Q: The target is a TlpA family protein disulfide reductase from Duncaniella.

Target sequence: MDEHYQGKPMIVDLWNTWCGPCLSAHKEIEHSSEIPDNIVMLYISDTSSPIDQWHSLSHQIGGEQVRISSKDMQTIGELYGLNGFPSYIFINSRHDIIHKQVGFPGLHEYIRLAELIK

Starting minibinder sequence: RRDEVRFFESLEELRRFLARRFGSRDPELERLVRALAAAAREVDGDAGRDDEARRRYVRLLLEVILRFLRVDDFREQ

A: All the structures and effects on binding described here are computed predictions, not laboratory measurements.

Q: If we introduce F74P, should we expect the binder to improve?

A: Yes, a large improvement is expected, and the change is kept. Neither phenylalanine nor proline at this loop position makes lasting contact with the target. Elsewhere, binder D72 gains a salt bridge to target K8, while binder E9 and S10 lose contacts with target W54, H55 and R67. Proline may stiffen the loop, but the contacts do not clearly explain the gain.

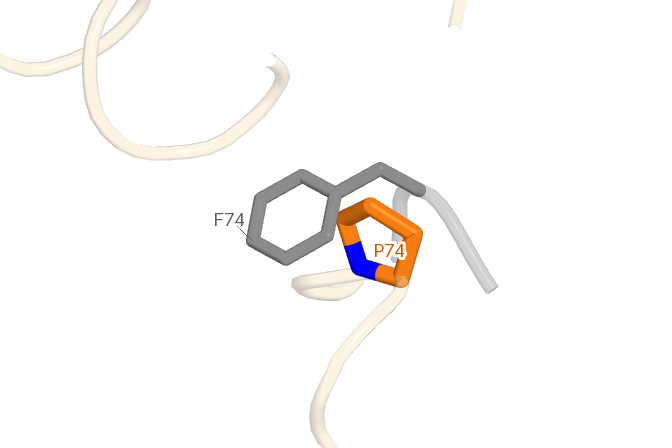
F74P, with the old side chain gray and the new one orange; target residues, blue in the close-ups, are too distant to appear here. These views use one predicted model apiece and draw its polar contacts as dashes; the text goes by what most predictions agree on, which may be fewer bonds.

Q: I need a binder at least as good as the best design so far. Does the R67E variant clear that bar?

A: No, it is predicted to fall far short. R67, in the binder's third helix, lies against target M1, Y5 and H95, makes a backbone hydrogen bond to Y5 and forms a salt bridge with target D2. The variant cannot be placed reliably on the target. Reversing the charge plausibly turns attraction to D2 into repulsion.

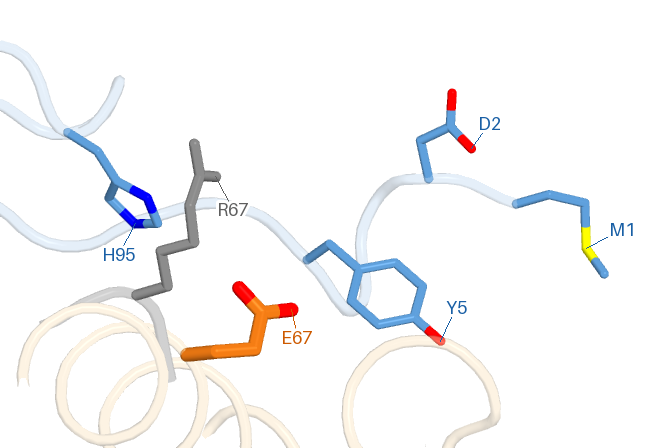
R67E with target M1, D2, Y5 and H95.

Q: What is the expected affinity change for the variant with S10T and R54M?

A: A large predicted decrease. Binder loop residue S10 only grazes target V66 and R67, whereas R54 in the third helix forms a salt bridge with target D72. Uncharged methionine cannot keep that bridge, which may matter, but the variant has no dependable bound structure and neither change is isolated.

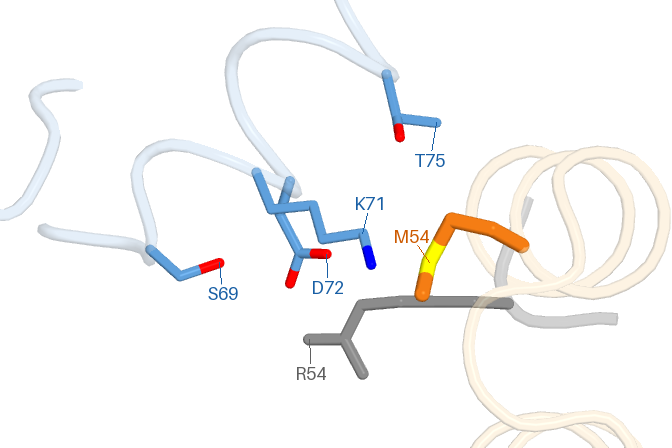
R54M, overlaid on the earlier pose, with target S69, K71, D72 and T75.

Q: Does combining F8P and R59A weaken the interaction with the target?

A: Yes, the modelled interaction weakens greatly. F8, in the binder's strand, rests on target V66 and shares backbone hydrogen bonds with target Q65 and R67. R59, in the third helix, leans on target L79. How the variant would dock is uncertain. Proline lacks the backbone hydrogen used in strand pairing, so F8P is a reasonable suspect, though this pair cannot establish that.

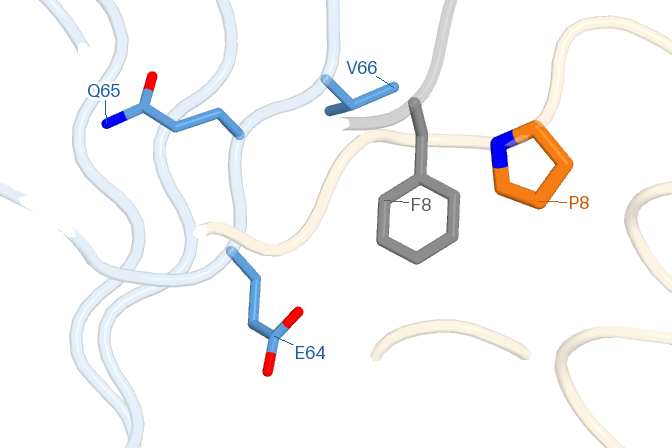
F8P, overlaid on the earlier pose, with target E64, Q65 and V66.

Q: Is the binder worse after R2F and I65V than the best design so far?

A: No, it is predicted to bind about the same, and neither change is kept. Binder loop position 2 trades packing on target Q60 for H59, while position 65 in the third helix only brushes target L42 with either side chain. Binder R67 loses its bridge to target D2, and binder R70 its packing on target Y5. That bridge therefore seems dispensable, so its loss alone probably does not explain R67E.

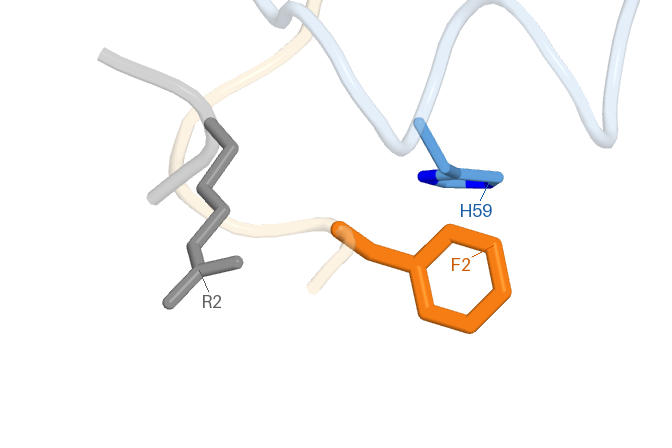
R2F with target H59, the old binder overlaid on the new pose.

Q: If we introduce V58Q, should we expect an improvement?

A: No, expect a steep decline. V58, in the binder's third helix, sits against target T75, and with glutamine no convincing bound arrangement emerges. A longer, polar side chain may fit poorly where a compact, nonpolar one meets the target's helix.

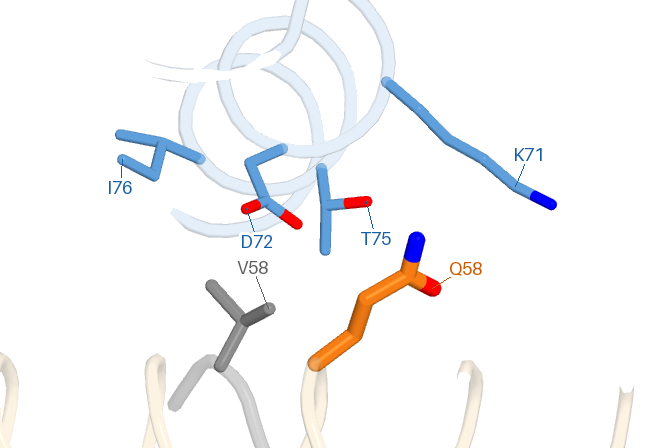
V58Q with target K71, D72, T75 and I76.

Q: Does the V5L variant at least match the best design so far?

A: No, its predicted binding falls far short. V5, in the binder's strand, nestles against target H59 and G62, whereas leucine only skims H59. Binder E4 and R6 lose their backbone hydrogen bonds with target G63, and binder D51 its salt bridge with target K71, although binder L66 gains contact with target M10. Valine is smaller and favors strand geometry, so it may better support the backbone pairing.

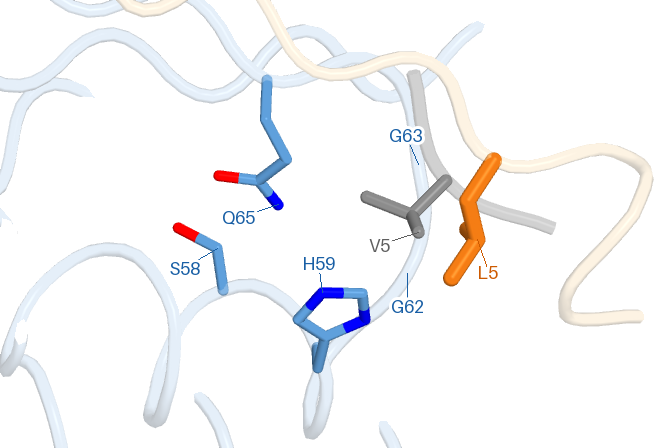
V5L with target S58, H59, G62, G63 and Q65.

Q: What affinity change is expected from L66E with R67Y?

A: A large computed decrease. Both sit in the binder's third helix. L66 lightly touches a mostly hydrophobic target patch including M10, V12, L42, Y80 and I91, while R67 engages target M1, D2, Y5 and H95. The variant has no trustworthy placement. Putting a charge into that patch could be costly, as could losing the arginine, and the effects cannot be separated.

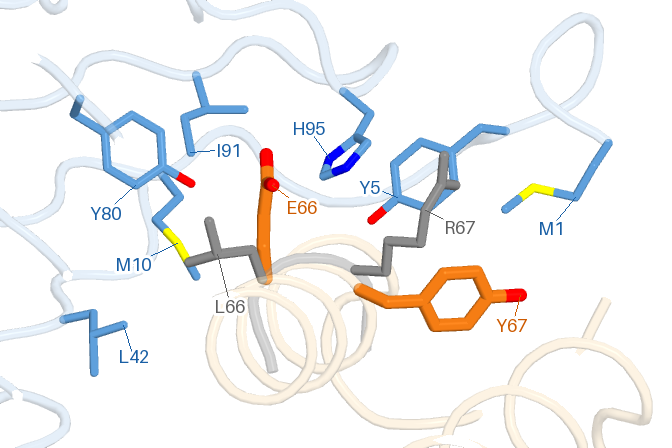
L66E and R67Y, overlaid on the earlier pose, with target M1, Y5, M10, L42, Y80, I91 and H95.

Q: Do E4D and R6Q together weaken the interaction?

A: Yes, severely, according to the prediction. Binder loop residue E4 pairs its backbone with target G63. Strand residue R6 does so with target G63 and Q65, and also packs against target E64 and forms a salt bridge with it. The variant's contacts cannot be read reliably. Glutamine would give up that charge pairing, but the shorter aspartate could contribute too.

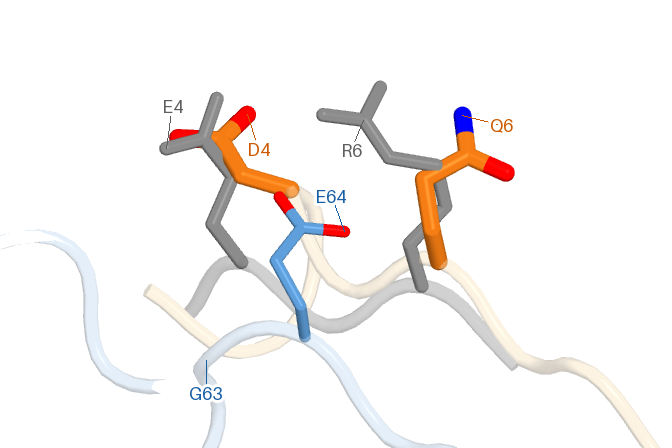
R6Q and E4D with target G63 and E64.

Q: Is the binder worse after D3Y and V71R?

A: No, it is predicted to bind better, so both changes join F74P in the best design so far. Binder loop residue D3 has no consistent partner, but tyrosine there packs against target I61. Position 71, also in a loop, stays only loosely in touch with target Y5 and Q6, and binder R67 loses its bridge to target D2. The new hydrophobic contact is a plausible cause, though neither change is tried alone.

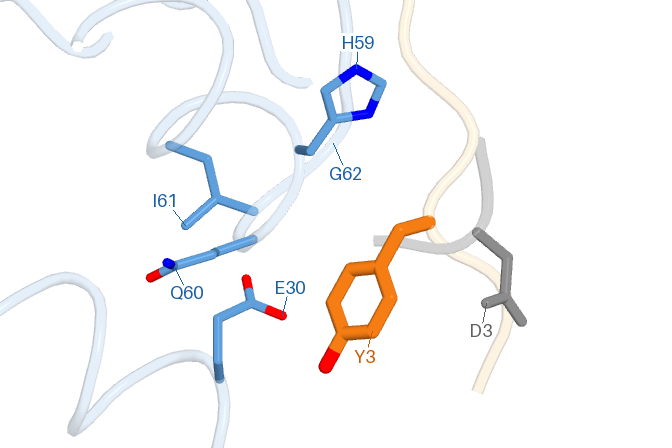
D3Y with target E30, H59, Q60, I61 and G62.

Q: If we introduce R70G, should we expect the binder to improve?

A: No, expect a decline. From its loop, binder R70 packs against target Y5, K8 and M10, and hydrogen bonds to target Y5, H95 and the backbone of K8 and N92. Glycine retains only the backbone pairing with K8. New contacts from binder V58 to target L79 and binder L62 to target Y80 apparently cannot replace the arginine's network.

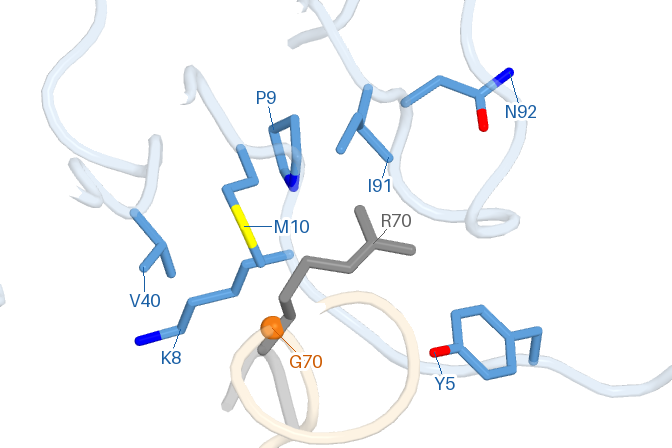
R70G with target Y5, K8, P9, M10, V40, I91 and N92.

Q: I need to at least equal the best design so far. Does E9R clear that bar?

A: No, the prediction puts it far below. Binder loop residue E9 grazes target I51, W54 and R67, and arginine actually packs more closely on I51. Elsewhere, binder V58 and R70 gain contacts with target L79 and S93, but binder R55 loses its packing on target T75, and binder R54 comes near the like-charged target K71. Those shifts may hurt; the local contacts do not explain the drop.

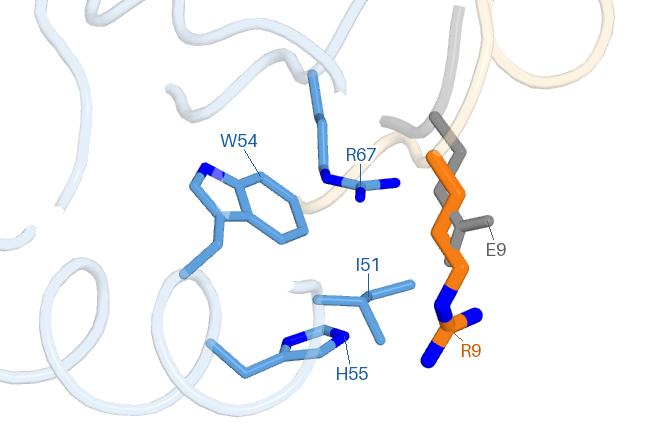
E9R with target I51, W54, H55 and R67.

Q: What is the expected affinity change for the L66F variant?

A: None to speak of is predicted, so leucine stays. In the binder's third helix, phenylalanine turns leucine's glancing contacts into packing against target V12, L42, Y80 and I91, and also reaches target I89. The hydrophobic patch seems to have room for a ring, but filling it brings no evident benefit.

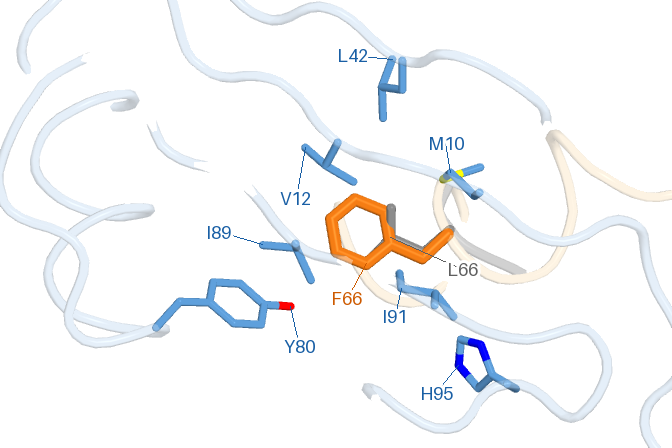
L66F with target M10, V12, L42, Y80, I89, I91 and H95.

Q: Does V5L combined with L62M weaken the interaction?

A: Yes, the modelled interaction is much weaker. In the binder's strand, leucine keeps contact with target H59 and Q65 but trades G62 for S58, and binder Y3 comes off target I61. In the third helix, methionine keeps target I76 and adds I44 and Y80. Since V5L alone also fares badly, it is the likelier cause.

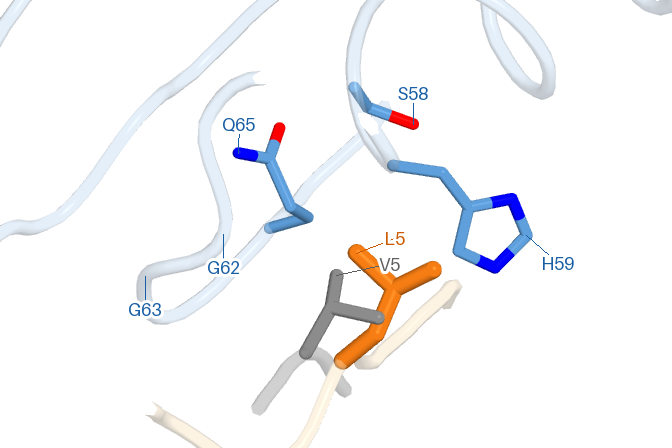
V5L with target S58, H59, G62, G63 and Q65.

Q: Is the binder worse after F7E and L66F than the best design so far?

A: No, predicted binding is about the same, and the pair is not kept. F7, in the binder's strand, lies against target W54, H55, S58, H59 and Q65. Glutamate keeps the W54 contact and hydrogen bonds to both histidines, while binder F66 again fills the hydrophobic patch. With L66F neutral alone, polar bonds may be substituting for aromatic packing at position 7.

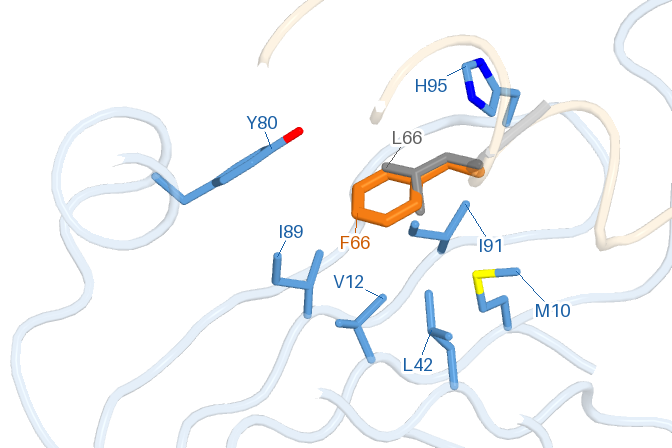
L66F with target M10, V12, L42, Y80, I89, I91 and H95.

Q: If we introduce E4P and L62M, should we expect an improvement?

A: No, expect no meaningful difference, so neither carries forward. Proline at binder loop position 4 preserves the backbone hydrogen bond with target G63, presumably through its carbonyl oxygen. Methionine in the third helix keeps target I76 and adds Y80. Its apparent tolerance here also points to V5L as the problem when those two are paired.

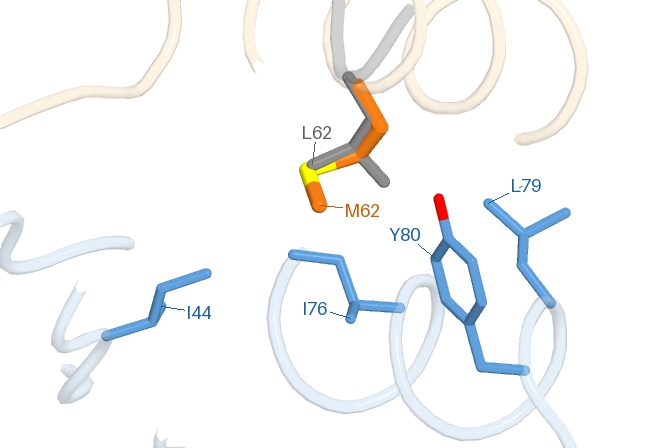
L62M with target I44, I76, L79 and Y80.

Q: Is a variant with R67W and R70K at least as good as the best design so far?

A: No, it is predicted to fall far short. In the binder's third helix, R67 contacts target Y5 and H95, but tryptophan finds no stable partner. In the following loop, lysine keeps only packing on target Y5, losing R70's hydrogen bonds. Binder Y3 also leaves target I61. Positive charge alone may not replace arginine's branched hydrogen-bonding tip, though either change could drive the decline.

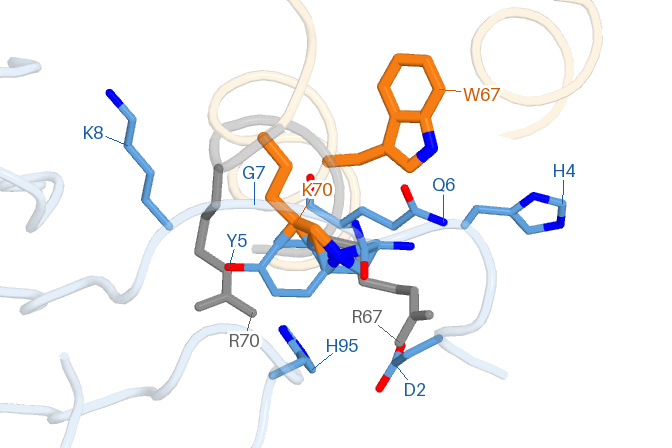
R70K and R67W with target D2, H4, Y5, Q6, G7, K8 and H95.

Q: What affinity change is expected for R59A?

A: Essentially none in the prediction, and arginine stays. Alanine in the binder's third helix still meets target L79, and binder L62 gains contact with target Y80. The long, charged side chain appears unnecessary, which strengthens the suspicion that F8P causes the decline when the two are combined.

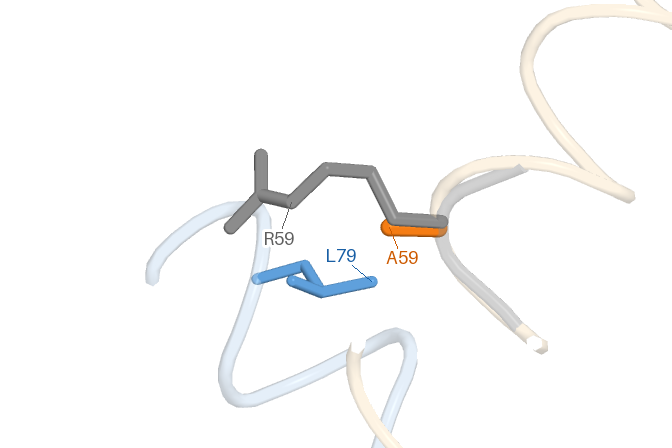
R59A with target L79.

Q: Which design is best overall?

A: The one carrying D3Y, V71R and F74P, which has a confidently modelled interface and is predicted to bind far better than the start.

Its sequence is: RRYEVRFFESLEELRRFLARRFGSRDPELERLVRALAAAAREVDGDAGRDDEARRRYVRLLLEVILRFLRRDDPREQ

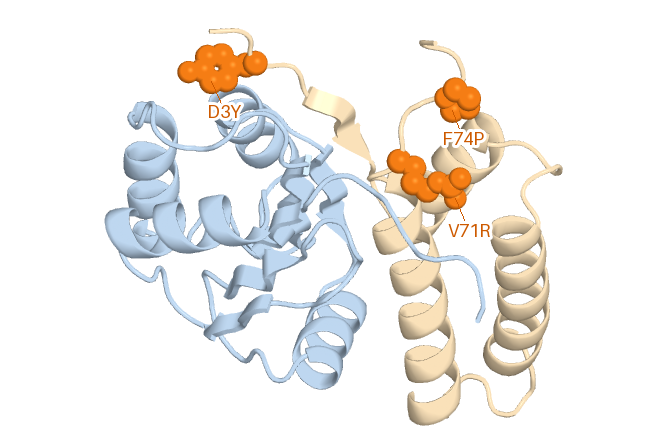
The final complex, with the target pale blue, the binder pale orange and the side chains changed by D3Y, V71R and F74P as orange spheres.

Q: What does this target want from a binder?

A: The predictions favor binder residues 4 to 8 pairing their backbone with target G63, Q65 and R67. Within that stretch they prefer valine to leucine at 5, and probably arginine at 6, opposite target E64, and no proline at 8. Position 7 appears to accept an aromatic ring or a hydrogen-bonding glutamate.

Along the binder's third helix and the loop beyond, they favor compact, nonpolar V58 against target T75, R67 and R70 around target Y5 and H95, and possibly R54 opposite target D72. Hydrophobic side chains suit binder positions 62 and 66, though extra packing there brings no predicted gain, and 59 can be small. In the outer loops, they favor proline at 74 and the combination of Y3 and R71.

On the binder, the predictions argue against arginine at 9, glutamine at 58, a negative charge at 67 and perhaps 66, and giving up the hydrogen bonds of R70.